# Substitutions in a minibinder against an Activator of Hsp90 ATPase 1 family protein

A surface that mixes small nonpolar side chains with many arginines poses a chemical problem: a binder must cover the nonpolar patch while leaving the nearby charges paired or exposed to water. Here that surface belongs to an Activator of Hsp90 ATPase 1 family protein from Actinomycetes, and a 64-residue minibinder meets it with its second and third helices and the loop between them. All structures and outcomes below are computed predictions, with no experimental measurement behind them.

Target sequence: MGRTRDAGYQIGVSTTLDAPPEAVLGVLAGARGQECWLGEGARVDLEVGAVFSAADGSTGEVRGLGRGERIRVRRRRPDGRTTTQQVAVARRGARTVMVLHEEGLESPRERERRRAHWRGVAHRLVGLVEEAARTAAGAGG

Starting binder sequence: MTEDERAQAEFIAELERIYEEVKREGLDRDEFWRRFLEAIVQHDIKNFSDEVWDRYGELSRQLR

Folding the sequences together gives this model.
């Protein structure tokens, strides 16, 4: 392979959650989680090749699932630009590190806007994980 | 240099070591991502700098 790949600008946001990876991934894969990181109205079966659209007019396709620890999608915005987004979880003892990542950004200014976006998404996902943990604890007890 | 700047620099050095190992072993971009994620876990840095992410992208681009 002699082709040069243009990766563009990248941004990642990470946070540590007091929940096991299974719980965090369950939120990321679930309906409410998908709306947080894929956008309002987005819902997709997590199978490679599955496609979806979101209320903002963007579309996407599931590109990879790793060994079950991540969800990678290619996104196409209404203006025709594409990026690759992924969410991933990794165990840290009894806790989980969640990483939200986007590549293929065109400029440092766009990276700054996407940083703010992903920080907001992370904040909402933390809330969903905490809510799920409270519900699970109540149901078990 | 602040403690955060020192931690970011140490992480970049670790990232470069990971890259050289992946390259030497003939492994691909997906394996580099997995090891990068493991390094993120081990360092517990709250806010990885733009320099870390830029360096990751530069190195990742060199792999298949």

Each mutant carries a substitution in the binder and is compared with the parent sequence, meaning the best design up to that point.

## W to H at position 33

In the binder's second helix, W33 lies against target R70, Q86, V99 and H101. With histidine there, predicted binding is weaker. H33 keeps target R70 and hydrogen-bonds to Q86 but no longer reaches V99 or H101. The new bond probably cannot make up for the loss of a broad nonpolar ring.

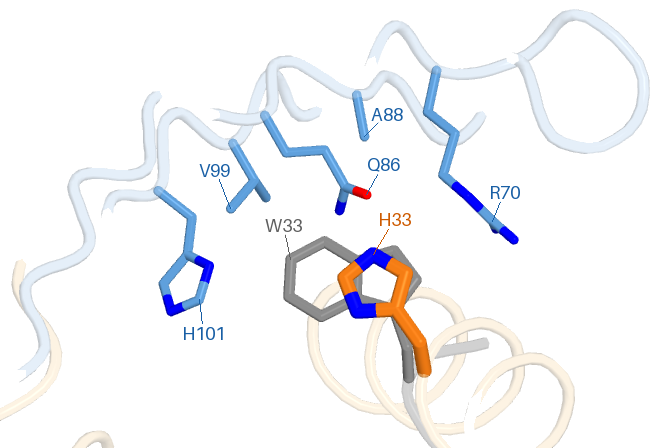
W to H at position 33, with the old side chain in gray, the new one in orange, and target R70, Q86, V99 and H101 in blue. The close-ups each come from a single predicted structure, whose polar contacts are dashed; the text goes by what most predictions agree on, which may be fewer bonds.

## L to A at position 37

One helical turn along, binder L37 rests on target A90 and V99. The alanine mutant scores below the parent sequence. A37 only grazes target A90, which suggests that a methyl group leaves this nonpolar patch underfilled.

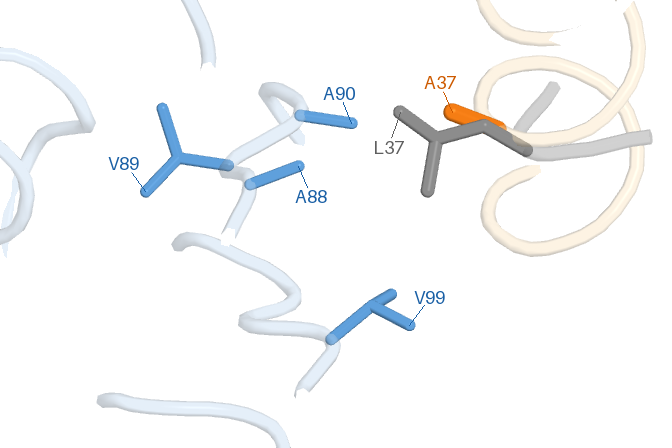
L to A at position 37, beside target A88, V89, A90 and V99.

## W to F at position 33

Phenylalanine replaces the tryptophan that spans target R70, Q86, V99 and H101. Predicted binding is essentially unchanged, and W33 stays. F33 contacts target R70, Q86 and A88. Set beside histidine, this suggests that a smaller ring suffices if it is hydrophobic.

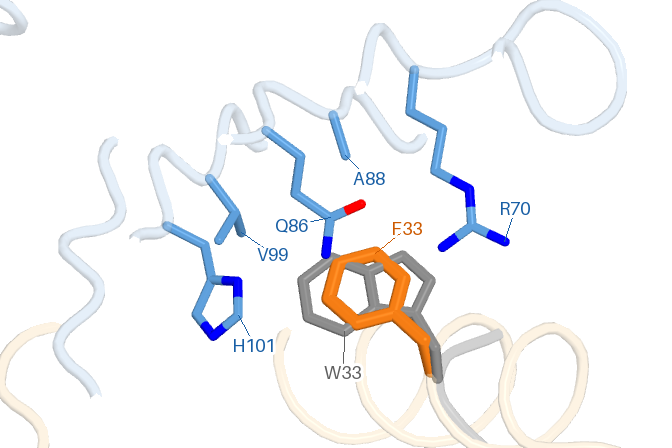
W to F at position 33, with target R70, Q86, A88, V99 and H101.

## V to L at position 41

Binder V41 touches target R92 and V97, and its backbone hydrogen-bonds to R92. Leucine makes predicted binding much weaker. L41 keeps that bond and meets target A90 and V97, while binder L37 loses target A90 and binder D44 loses its salt bridge to target R92. The longer side chain may crowd this end of the helix and displace its neighbors.

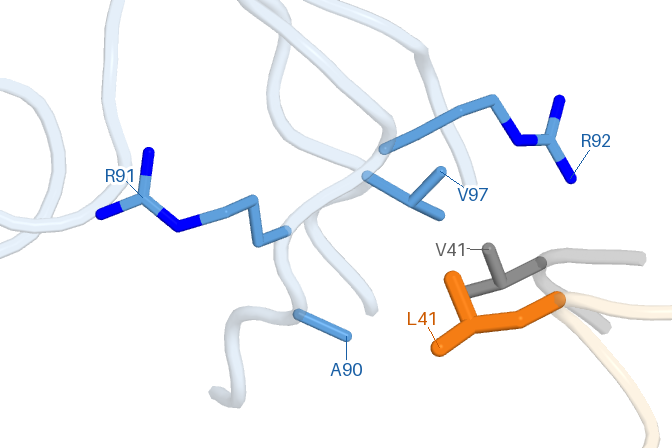
V to L at position 41, near target A90, R91, R92 and V97.

## E to A at position 51

E51, in the binder's third helix, has no persistent contact with the target. The alanine mutant scores about level with the parent sequence and is not carried forward. A51 finds no lasting partner either, so this position appears to contribute little to the interface.

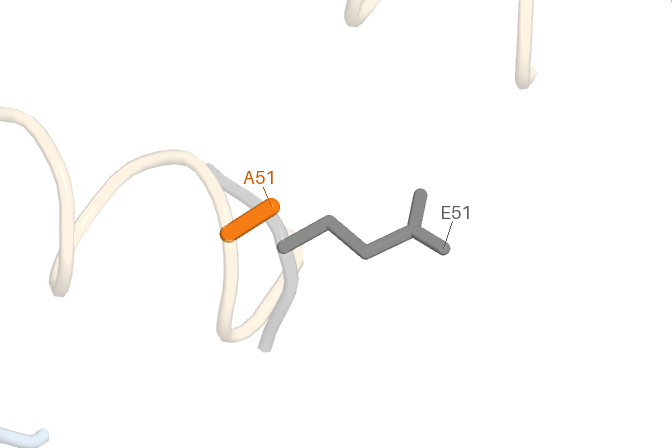
E to A at position 51, with no target residue near enough to draw.

## G to Y at position 57

Binder G57 only brushes target Q10. With tyrosine in its place, the mutant falls far below the parent sequence. Y57 lies against target A7 and Q10 and hydrogen-bonds to the A7 backbone, while the backbone of binder K46 gains a bond to target S14. These added contacts do not explain the decline, though the bulky ring may be costly to accommodate.

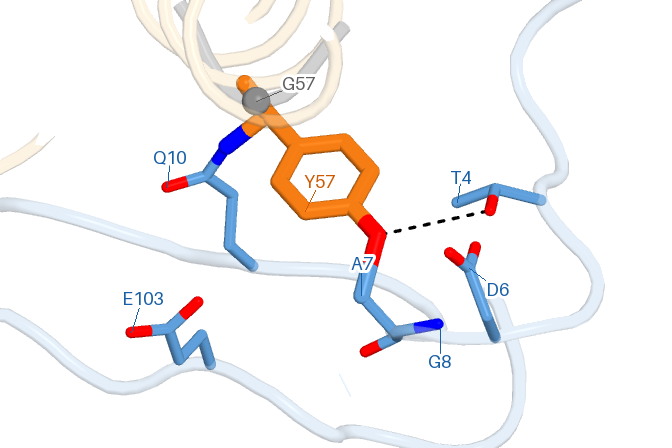
G to Y at position 57, among target T4, D6, A7 and Q10.

## D to W at position 54

Binder D54 forms a salt bridge with target R111. Substituting tryptophan weakens predicted binding. W54 leans on the same arginine, and binder D50 loses its packing there. Contact with a neutral ring seems a poor exchange for a charge pair.

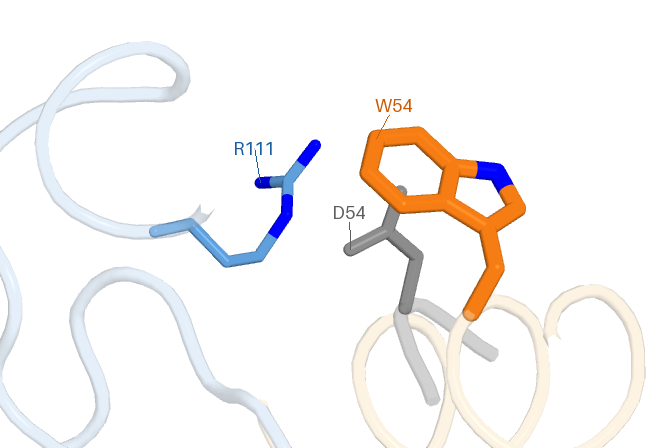
D to W at position 54, next to target R111.

## V to A at position 41

Alanine replaces the valine that sits against target R92 and V97. Predicted binding is stronger, and this mutant becomes the parent sequence. A41 retains only target V97, but binder L37 gains target A88, binder I40 gains target V99, and the backbone of binder H43 hydrogen-bonds to target R92. A smaller side chain plausibly lets the helix settle more closely onto the target's strands.

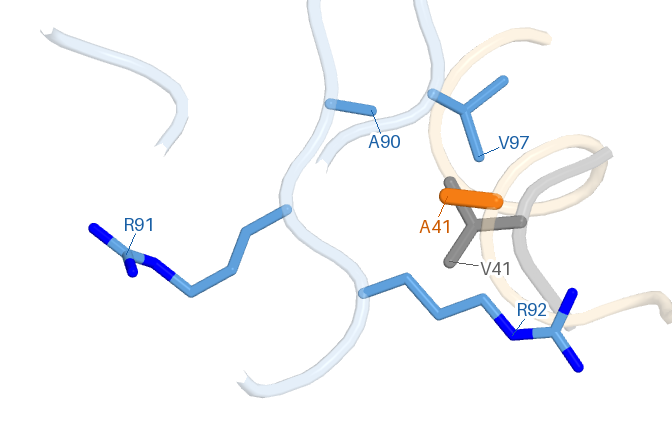
V to A at position 41, near target A90, R91, R92 and V97.

## D to Q at position 30

In the new parent sequence, binder D30 is salt-bridged to target R70. The glutamine mutant scores far below it. Q30 holds that arginine by a hydrogen bond alone, and contacts shift farther along the helix, where binder I40 leaves target V99 and binder A41 leaves target V97. The negative charge probably helps fix the helix in place.

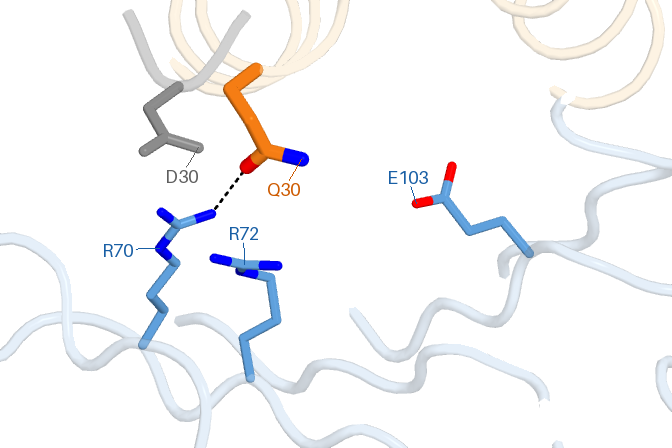
D to Q at position 30, with target R70, R72 and E103.

## R to N at position 34

Binder R34 lies close to target R67, another positive charge. Predicted binding is much weaker with asparagine. N34 has no lasting target contact, binder A41 loses target V97, and binder D44 and R61 lose their links to target R92 and A7, respectively. The local contacts do not account for so large a loss. Asparagine's poor helix propensity may outweigh any relief of repulsion.

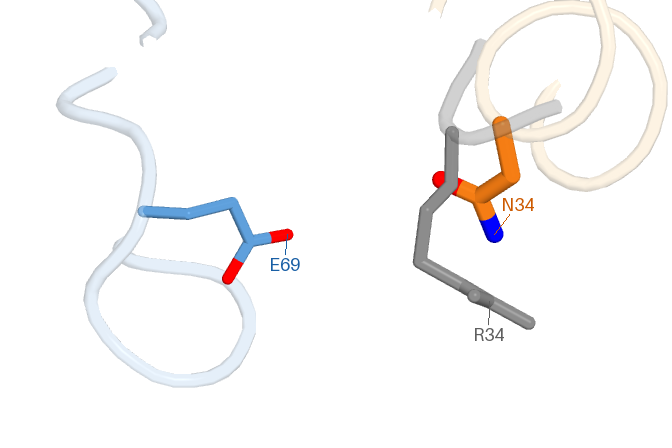
R to N at position 34, beside target E69.

## L to P at position 37

Binder L37 now covers target A88, A90 and V99. Proline puts the mutant far below the parent sequence. P37 still touches target A88 and V99, but the salt bridge from binder D30 to target R70 disappears. Proline lacks the amide hydrogen needed for helical bonding and probably distorts the second helix.

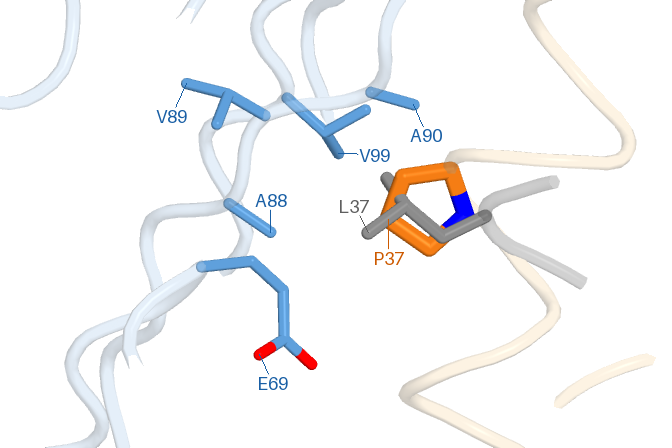
L to P at position 37, with target E69, A88, A90 and V99.

## W to S at position 53

From the binder's third helix, W53 contacts target G12, V99 and H101 and hydrogen-bonds to the G12 backbone. Serine gives weaker predicted binding. S53 makes only glancing contact with target Q10, I11 and R111. New backbone bonds from binder I45 and K46 to target S14 apparently cannot replace a large ring filling the space above a glycine.

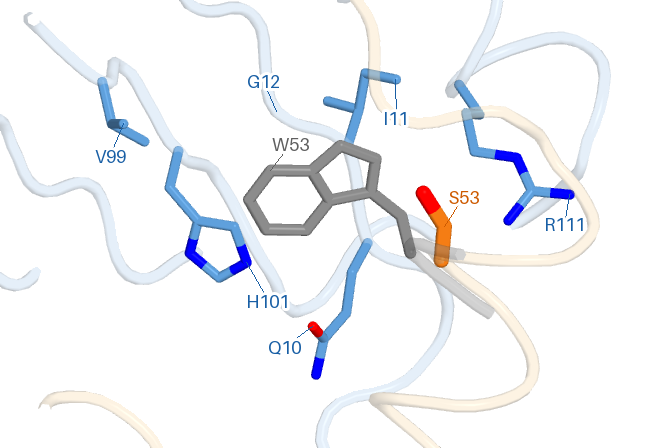
W to S at position 53, among target Q10, I11, G12, V99, H101 and R111.

## A to G at position 41

Glycine removes the methyl group with which binder A41 touches target V97. The score hardly moves, and alanine is retained. The backbones of binder G41 and I40 bond to target R92, and I40 takes over the contact with target V97, although some contacts elsewhere lapse. A neighbor thus seems able to stand in for the missing methyl.

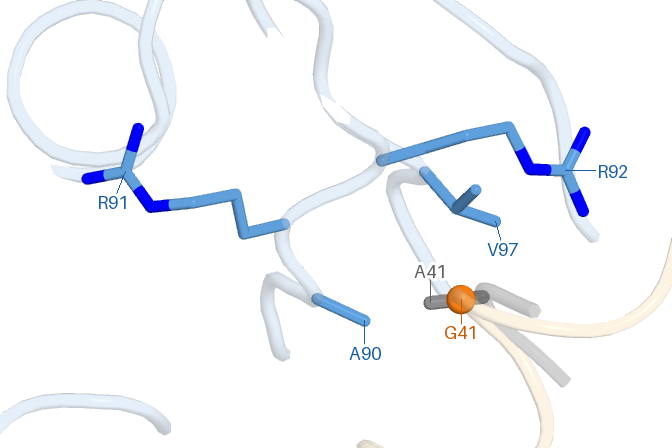
A to G at position 41, near target A90, R91, R92 and V97.

## A to Y at position 41

Tyrosine takes the place of the alanine facing target V97. This mutant scores far below the parent sequence. Y41 lies along target R92 and hydrogen-bonds to the backbone of target G93, while binder L37 and I40 lose target A90 and V99, respectively. As with leucine, the extra bulk probably props the helix away from the strands.

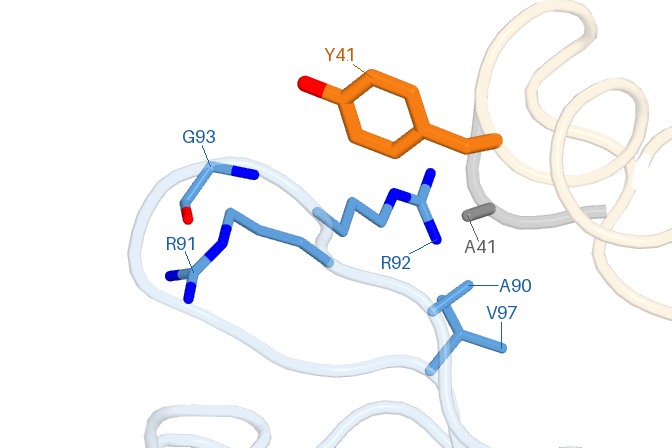
A to Y at position 41, with target A90, R92, G93 and V97.

## L to V at position 37

Valine shortens the binder side chain that covers target A88, A90 and V99. The mutant scores above the parent sequence and replaces it, so V37 is carried forward with A41. V37 contacts only target A88, and binder D50 gains a salt bridge to target R111, while binder Y56 and R61 lose target Q10 and A7. The contacts give no clear explanation, but a compact nonpolar group may seat the binder better while still filling space that alanine cannot.

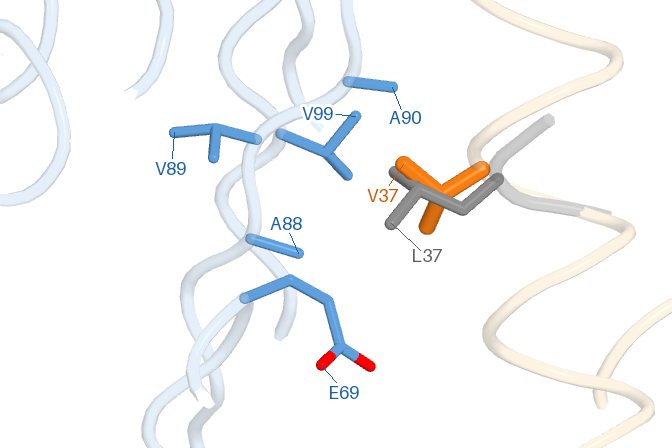
L to V at position 37, with target E69, A88, A90 and V99.

## W to F at position 33, alongside V37 and A41

Binder W33 now touches target R70, Q86, A88, V99 and H101. Phenylalanine again leaves predicted binding about the same, and the parent sequence stands. F33 keeps target R70, Q86 and A88, while binder W53 loses its hydrogen bond to target G12. Tryptophan's longer reach appears dispensable at position 33 in both backgrounds.

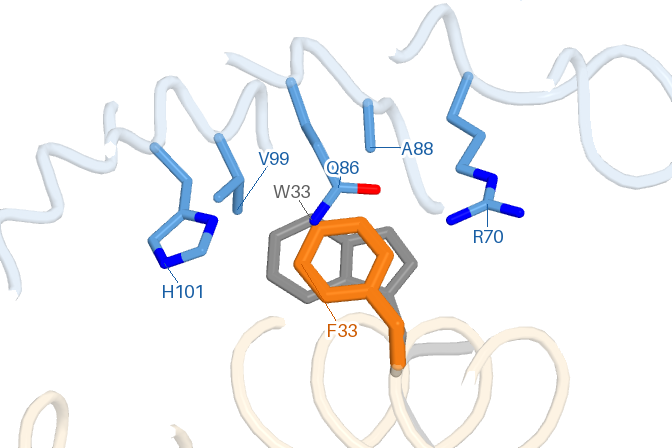
W to F at position 33, among target R70, Q86, A88, V99 and H101.

## D to Y at position 54

Binder D54 pairs with target R111 and now also touches target M1 and G2. Predicted binding is weaker for the tyrosine mutant. Y54 rests against the arginine and hydrogen-bonds to it, and binder D50 loses its packing there. Together with the tryptophan result, this points to a preference for negative charge.

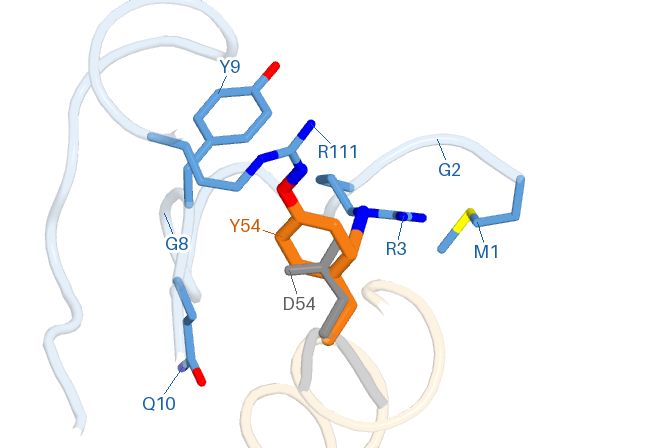
D to Y at position 54, near target M1, G2, Q10 and R111.

## A to Q at position 41

In the current parent sequence, binder A41 sits against target A90 and V97. Glutamine weakens predicted binding sharply. Q41 keeps only target A90, binder I40 loses target V99, and binder D50 loses its salt bridge to target R111. Size is again the likely difficulty, perhaps compounded by placing a polar amide on a nonpolar surface.

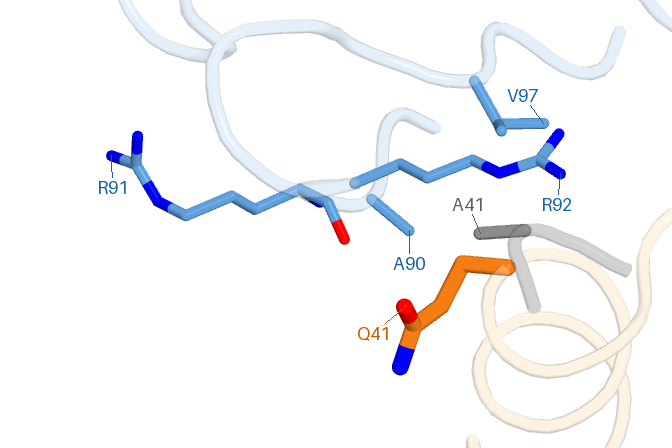
A to Q at position 41, beside target A90, R91, R92 and V97.

## D to Y at position 44

D44, in the binder's connecting loop, forms a salt bridge with target R92. The tyrosine mutant roughly matches the parent sequence and is not adopted. Y44 lies against the same arginine, and the backbone of binder A41 gains a bond to it. These contacts may offset the lost charge pair, so the loss of that pair in earlier mutants is unlikely to explain their declines alone.

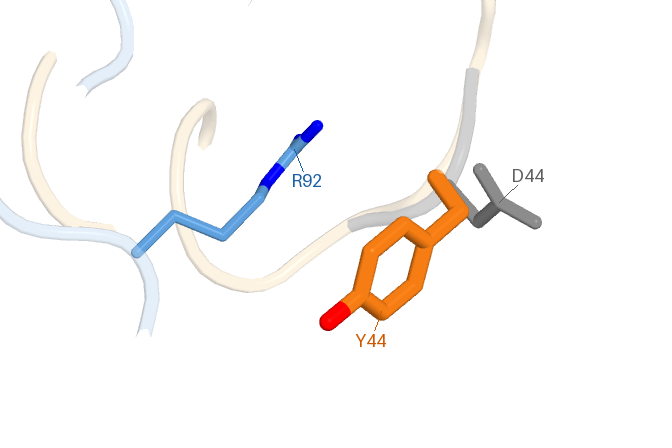
D to Y at position 44, next to target R92.

## The design with L to V at position 37 and V to A at position 41

The best design overall carries these two substitutions. It scores far above the starting sequence, and its interface is predicted with confidence.

Final binder sequence: MTEDERAQAEFIAELERIYEEVKREGLDRDEFWRRFVEAIAQHDIKNFSDEVWDRYGELSRQLR

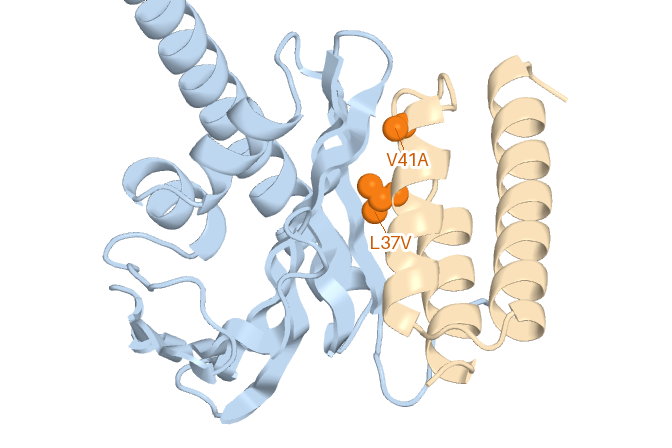
The final complex, with the target in pale blue, the binder in pale orange, and the substituted side chains at positions 37 and 41 as orange spheres.

## What the predictions favor at this site

The predictions favor a second helix that fits closely over target A88, A90, V97 and V99. Binder position 41 needs a very small residue, alanine or glycine. Position 37 prefers a compact hydrophobic side chain, with valine scoring above leucine, and leucine above alanine in the starting background. Aromatic rings complete the core: tryptophan or phenylalanine at binder position 33, against target R70 and Q86, and tryptophan at position 53, over target G12, V99 and H101.

Around that core, the models favor aspartate at binder position 30, facing target R70 and R72, and at position 54, facing target R111. Binder R34 is preferred to asparagine despite the like charge nearby. Positions 44 and 51 tolerate the neutral replacements tried.

The changes to avoid, by these predictions, are bulk at binder positions 41 and 57, proline within the second helix, smaller polar residues in place of the rings at 33 and 53, and loss of the negative charge at 30 or 54.